# Fitting a minibinder to an ABC transporter ATPase

How can a small helical protein cover oily side chains while accommodating the charges around them? That is the problem at this site on the ATPase component of an ABC-type multidrug transport system from Thermotogales, where aromatic and aliphatic groups lie among lysines, arginines and carboxylates.

Target sequence: MIKFENISHQFKDKKALENINGIIDDGEVVAIIGENGSGKSTLLNVVATFIKPSSGKLIYNDMNVFERKENIEKFRELISYVSEKSTFIPELTLRDNLLYFKSVFSSQRCIHDIAMHVKIDNLLDENPNKLSKGQKQRFALAISLLKDAKIILLDEPAEGLDIETKQIVKDLVKEFKEKSCTVFYVTHDEDEVEEVCDKIIALKDGKVKFFGTVDEFWKTYEKFYSVTFEPLENPGKKLTRIMNIDELKIAQEKIRVLHIRNLGLREIINITENVYVEHKATQQR

Starting binder: MSREEREKLFKRLFKKIMKYLLEQLMERFEDIMEDEGEDDDDDDDDDDDDEDDEDEYFADFMDYAADLMRKFMKGFRKEYKKFMKRQ

Backbone model:
């Protein structure tokens, strides 16, 4: 169980995080979403212990992580951090890299089985500098699997990568969940969030806009669509409008749909806040 | 290969591994600083606080980096013992 207690962080007079509170249980997959500058990377960096928060507490099972150095070191033993940039030894083959990291982590895991898991077993005798970007990411995932971590930090783990690598990431997240690992998943691809995550932390301007389960999110928010269409009575005029499902059902009889896009989770939060503000103002009249 | 030649080879490999690890760690720190440094307000004419913040980030990250490097050193020593024990 990870607990955030009033975590705040300031950098260059900017409040990068403001009063972050919440609990994440073992075996939960948590999405951290937000715009650039929202605080999502800062929160991930605090959990990774790359930086110490300005105030508040990060608690893991009654242990205040940043209280003393021994706690930080114990917590780091439980963390596996994977980003789109990987550390590997370019003078060694993939096999020799995995054998070395196995020694570093004191792992009992079979490197061939791990390599098969991420579909790099046919590349074990290759040099890392000959790998594609997607193959390098699979290699990074293989290294992370050697460590017997309880907390998995995935920082844009499939950004700009092929469909096969994205699927490998999703499958690994499911396996970490089955092993009761806590997974932090930072991604711009919000379709992946609904597919693999249990909880959402939505950040804006360093503040929590939503912290709860995916089920709780859909009890709070409704789905919206960005619809590009031509009105049937005015062909050739191309329009784009945001609609909920009821509005779309009504409009379908009067429009020719050219394109439909589901609004992402962040877009839905933003549009619902605007409606809430308008509704609140109307009630006050 | 003599014992002395094996030790020299492993020391050279160790230096390369640790140098590469340090370079990768510094790239990660630069990425952290880029992610954190954006929307600045130019009205603040006391920029000593900015330098203190960057120094604090560096100190925090170097604590992480040192811990990781110690683990890599332990791993390397294990592999060194295995290699030297063969003879």

The binder meets the target with two helices joined by an acidic loop. Each design makes changes to the parent sequence, the best binder so far, and is compared with it. Every structure and verdict here is a computer model's picture of the interface, not a laboratory finding.

## Leucine in place of both Arg28 and Tyr57

What happens when each helix trades a large side chain for a smaller, purely hydrophobic one?

Prediction: This design is a better predicted binder and becomes the parent sequence. Leu28 keeps arginine's contact with target Phe50 but leaves Tyr81. Leu57 still lies against target Phe11 and Ile51, while binder Glu36 takes over tyrosine's hydrogen bond to target His9. Leucine may suit these oily surfaces, though neither change can be credited alone.

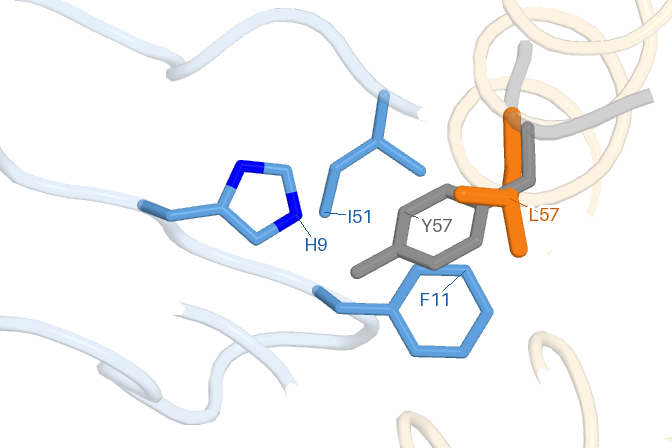
Leucine (orange) in place of Tyr57 (gray), with target His9, Phe11 and Ile51 (blue). In every panel, a dashed line is a polar contact in that particular model; only those that persist from model to model count as bonds in the text.

## Phenylalanine in place of Tyr64

Does the hydroxyl on this second-helix ring matter?

Prediction: Predicted binding is about the same, and the parent sequence stays. Either ring rests against target Phe50 and Arg76, which suggests that the hydroxyl adds little.

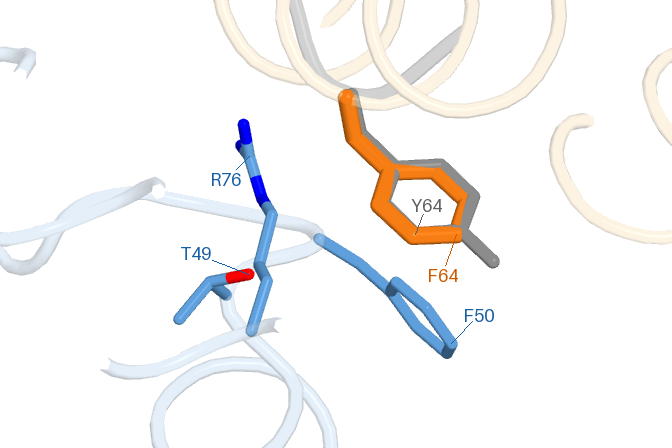
Phenylalanine in place of Tyr64, with target Thr49, Phe50 and Arg76.

## Aspartate in place of both Glu36 and Glu79

What follows from shortening an acidic side chain on each helix?

Prediction: The pair is predicted to weaken binding and is dropped. Asp36 retains the hydrogen bonds to target His9 and Thr42 and the contact with Phe11. Asp79 still hydrogen-bonds to target Ser103 but no longer nestles against it, and binder Lys78 loses its bond to that serine's backbone. A salt bridge from binder Glu27 to target Lys85 also goes. Shorter reach at either position could be responsible.

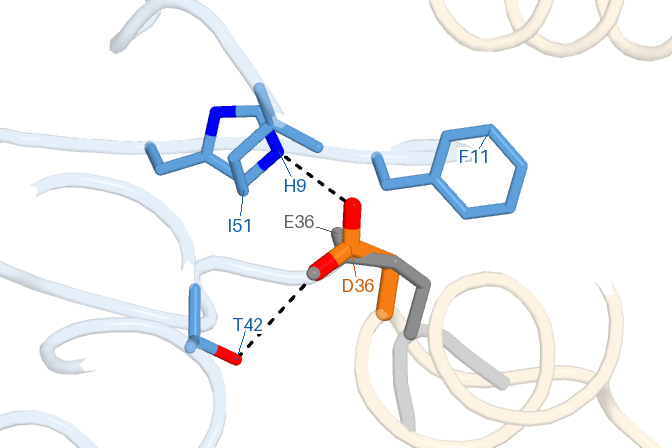
Aspartate in place of Glu36, with target His9, Phe11 and Thr42.

## Serine in place of Gln24

How does a smaller polar group fare on the first helix?

Prediction: The model sees little difference, so Gln24 remains. Glutamine only grazes target Ser86 and Thr87, whereas serine sits against Thr87 and hydrogen-bonds to it. The new bond may merely compensate for bonds to water.

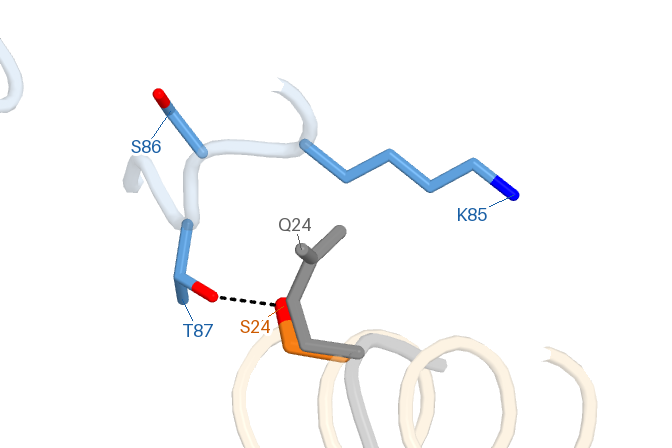
Serine in place of Gln24, with target Lys85, Ser86 and Thr87.

## Glutamate in place of Asp40, serine in place of Tyr64

What if a loop acid lengthens while a second-helix ring gives way to a small alcohol?

Prediction: The result is a large predicted loss, and both changes are discarded. The model cannot place this binder reliably, so its contacts are unknown. In the parent sequence, Asp40 only brushes target Lys12, while Tyr64 lies against target Phe50 and Arg76. Removing the ring is the likelier cause, though it is not tested alone.

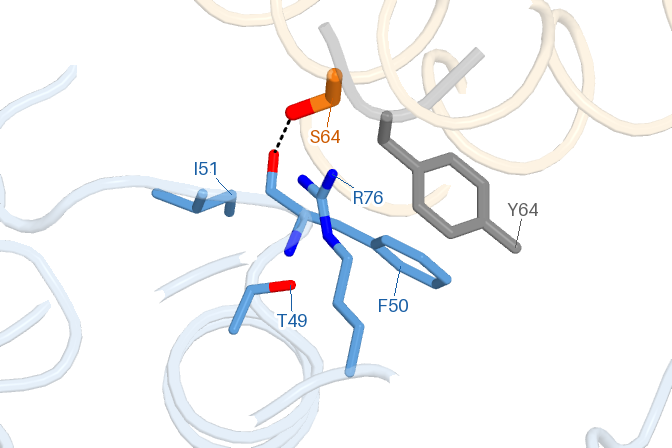
Serine in place of Tyr64, with target Phe50, Ile51 and Arg76.

## Valine in place of Tyr64, threonine in place of Phe72

How do short, branched side chains compare with two rings on the second helix?

Prediction: By the model, this design is far less likely to bind, and it is set aside. No dependable complex emerges. The original Tyr64 meets target Phe50 and Arg76, and binder Phe72 meets target Tyr100, Phe101 and Val104. The replacements probably cover less of those surfaces, and branching next to the backbone also tends to disfavor a helix.

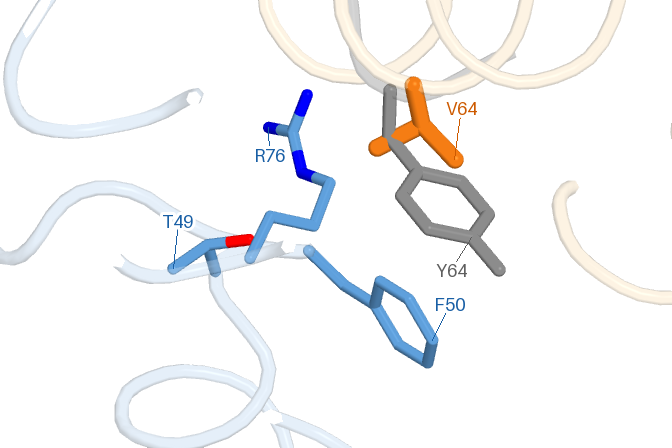
Valine in place of Tyr64, with target Thr49, Phe50 and Arg76.

## Tryptophan in place of Glu79

What does exchanging an acid for a broad ring do late in the second helix?

Prediction: It is predicted to strengthen binding and joins the parent sequence. Glutamate touches and hydrogen-bonds to target Ser103, whereas tryptophan reaches Leu92, Leu99 and Tyr100. Covering that hydrophobic patch plausibly explains the gain. Farther along, binder Phe83 now touches target Asp96, and binder Arg86 forms a salt bridge with it. The backbone of binder Gly75 also gains a hydrogen bond to target Ser103.

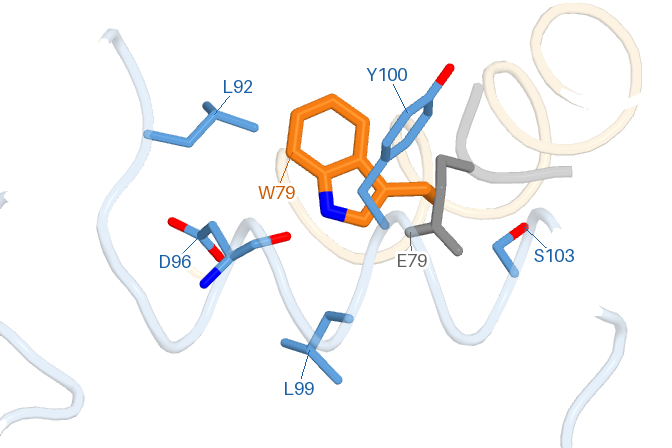
Tryptophan in place of Glu79, with target Leu92, Leu99, Tyr100 and Ser103.

## Leucine in place of Glu36, proline in place of Lys81

What comes of making a first-helix position oily while putting proline in the second helix?

Prediction: Together they give a predicted gain, and both are carried forward. Leu36 stays against target Phe11 while giving up the hydrogen bonds to His9 and Thr42, so a nonpolar neighbor may suit that ring better than a charge. Position 81 has no lasting target contact before or after. Proline usually disturbs helices, and its part here is unexplained.

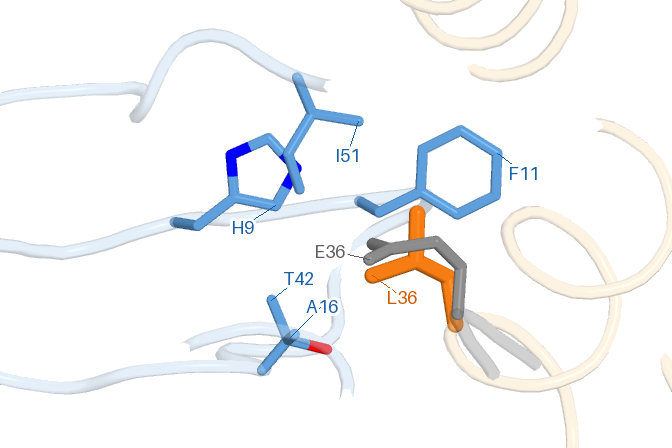
Leucine in place of Glu36, with target His9, Phe11 and Thr42.

## Arginine in place of Lys16, asparagine in place of Asp60

Does it matter if the first helix swaps a base and the second loses a negative charge?

Prediction: Modelled binding holds level, and neither change is kept. Arg16 adds a salt bridge to lysine's contact with target Glu91. Asn60 hydrogen-bonds to the backbone of target Phe50, a residue that aspartate only skims. Extra polar links evidently need not improve a prediction.

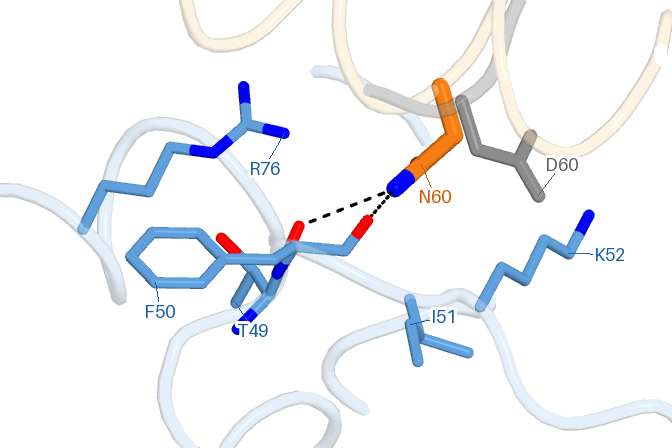
Asparagine in place of Asp60, with target Phe50, Ile51 and Lys52.

## Histidine in place of Phe61

How does a smaller, polar ring behave at this second-helix position?

Prediction: The design is a much poorer predicted binder, so Phe61 stays. Phenylalanine presses against target Phe50, while histidine makes only glancing contact with Phe50 and Ile51. Binder Glu54 also loses its packing against target Phe11 and Lys12. This lone change suggests that hydrophobic contact at position 61 helps seat the helix.

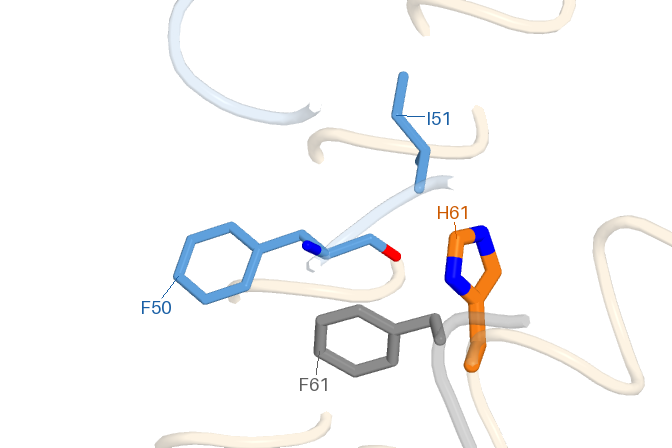
Histidine in place of Phe61, with target Phe50 and Ile51.

## Leucine in place of Glu54, serine in place of Arg86

What is the effect of removing two charges from the second helix?

Prediction: There is no clear predicted gain or loss, and the parent sequence stands. Leu54 loses the salt bridge to target Lys12 and scarcely reaches Phe11. Ser86 gives up the bridge to target Asp96 and contact with Leu99, but also ends a close approach to the like-charged Arg95. These bridges may contribute little, or the effects may cancel.

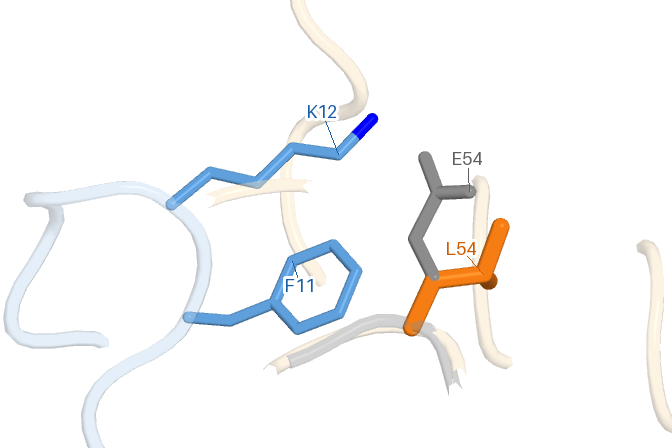
Leucine in place of Glu54, with target Phe11 and Lys12.

## Isoleucine in place of Leu28

Does the branching of this first-helix side chain count?

Prediction: Expected binding hardly moves, and leucine is retained. Both isomers touch target Phe50, which appears to accept either shape.

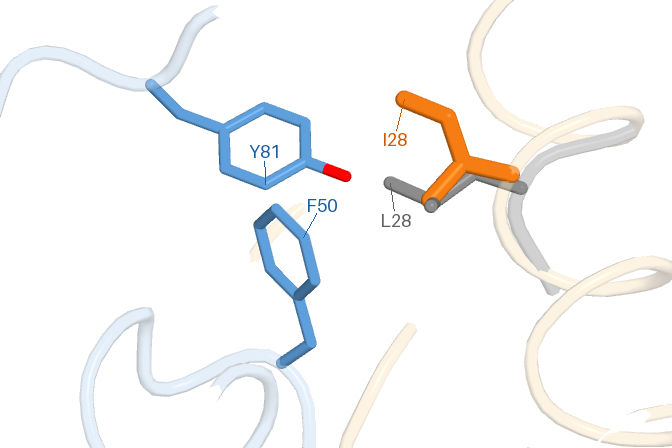
Isoleucine in place of Leu28, with target Phe50 and Tyr81.

## Tyrosine in place of Phe72, glutamate in place of Trp79

What if one second-helix ring gains a hydroxyl and another reverts to an acid?

Prediction: A predicted loss follows, and the pair is not adopted. Tyr72 preserves the contacts with target Tyr100, Phe101 and Val104. Glu79 returns to target Ser103, abandoning Leu92, Leu99 and Tyr100, and binder Phe83 loses its contacts too. Given tryptophan's earlier effect alone, its removal is the probable cause.

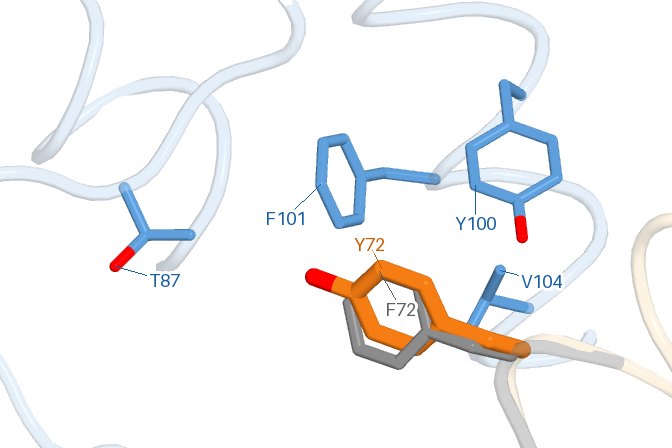
Tyrosine in place of Phe72, with target Tyr100, Phe101 and Val104.

## Leucine in place of Tyr20, glycine in place of Asp45

How does the binder respond to losing a first-helix ring and a loop side chain?

Prediction: It is about as likely to bind, by the model, and the parent sequence is unchanged. Tyr20 touches target Phe88 and Pro90 and hydrogen-bonds to the Phe88 backbone, while leucine settles on target Ile89 instead. One contact may substitute for the others. Neither residue at position 45 holds steadily to the target.

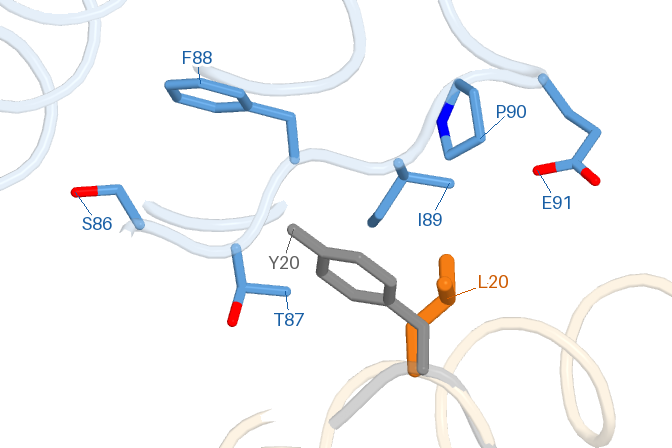
Leucine in place of Tyr20, with target Phe88, Ile89 and Pro90.

## Phenylalanine in place of Ile32, aspartate in place of Phe76

What happens when the first helix gains a ring and the second trades one for an acid?

Prediction: This is predicted to weaken binding greatly, and neither change survives. The model finds no trustworthy arrangement. In the parent sequence, Ile32 fits against target Asn45 and Phe50, and binder Phe76 against target Tyr100. Crowding at position 32, a charge against the tyrosine ring, or both could explain the loss.

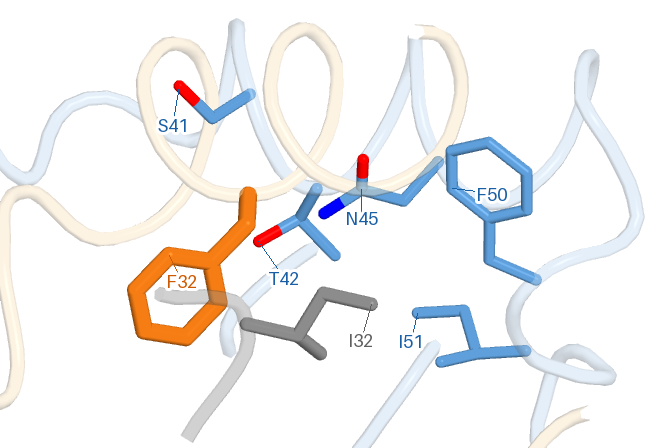
Phenylalanine in place of Ile32, laid onto the parent sequence's pose, with target Asn45, Phe50 and Ile51.

## Arginine in place of Tyr20, glutamine in place of Lys78

Does adding a positive charge to the first helix and removing one from the second make a difference?

Prediction: Computed binding is similar, so neither is taken up. Arg20 keeps contact with target Pro90 and exchanges the Phe88 interactions for a salt bridge to Glu91. Gln78 loses lysine's hydrogen bond to target Ser106 and only grazes Ser103. Position 20 again seems able to use this target loop in different ways.

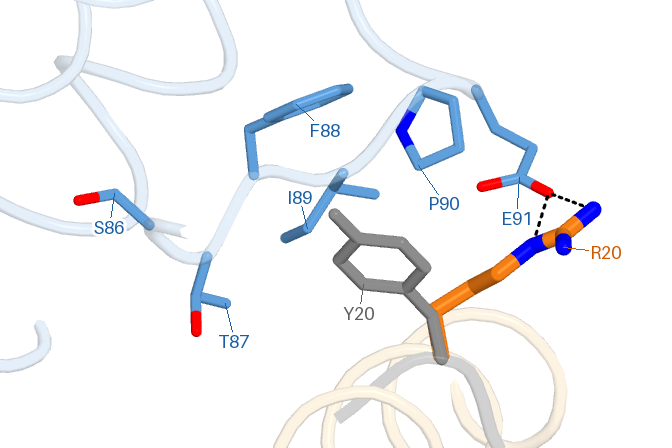
Arginine in place of Tyr20, with target Phe88, Pro90 and Glu91.

## Tyrosine in place of Leu57, glutamate in place of Gly75

What results from enlarging two residues on the second helix?

Prediction: The design is a poorer predicted binder and is left behind. Tyr57 touches target Phe11 but loses leucine's contact with Ile51. Glu75 hydrogen-bonds to target Ser103, as glycine's backbone does, and adds contact with Ser103 and Val104. Meanwhile, binder Ile17 parts from target Tyr100. Added bulk at either position may shift the fit.

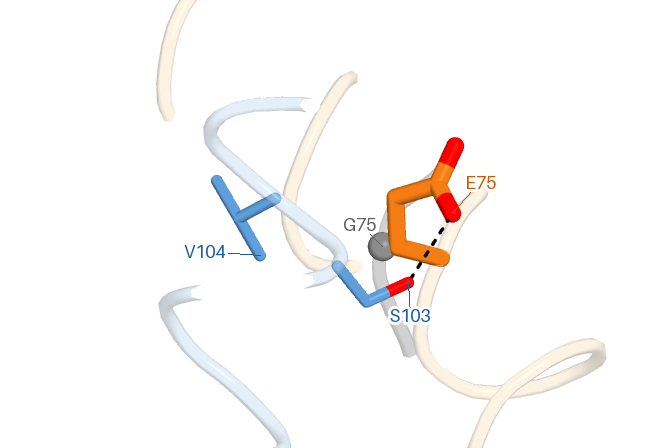
Glutamate in place of Gly75, with target Ser103 and Val104.

## Which design comes out best?

The best has leucine in place of Arg28, Glu36 and Tyr57, tryptophan in place of Glu79, and proline in place of Lys81. It is a far better predicted binder than the start, with a confidently modelled interface.

Final binder: MSREEREKLFKRLFKKIMKYLLEQLMELFEDIMEDLGEDDDDDDDDDDDDEDDEDELFADFMDYAADLMRKFMKGFRKWYPKFMKRQ

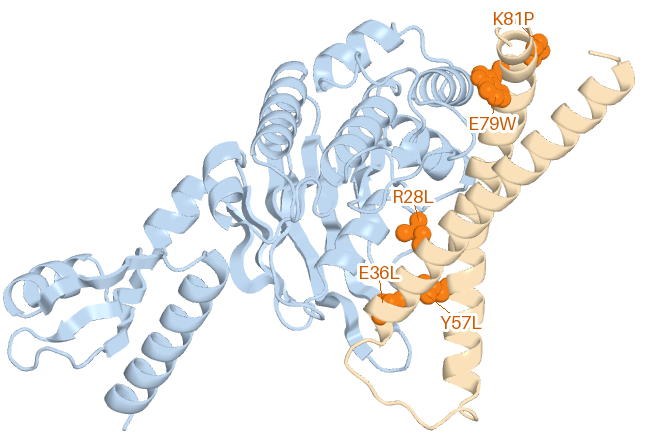
The final complex, with the target pale blue, the binder pale orange and the changed side chains as orange spheres.

## What does this target want from a binder?

The predictions favor hydrophobic cover over two regions. Around target Phe11, Phe50 and Ile51, they favor binder Phe61 and an aromatic ring at position 64, either tyrosine or phenylalanine. Aliphatic residues at binder positions 28, 32, 36 and 57 complete this face, although that evidence comes mostly from paired changes. Around target Leu92, Leu99, Tyr100, Phe101 and Val104, they favor binder Trp79, the only gain traced to a single change, alongside the retained Phe72 and Phe76.

Binder positions 20 and 24 appear tolerant, and extra hydrogen bonds or salt bridges alone bring no clear predicted benefit. The predictions argue against histidine at 61 and an acid at 79. With less certainty about the individual causes, they also discourage small or charged replacements for the rings at 64, 72 and 76, and added bulk at 32, 57 or 75.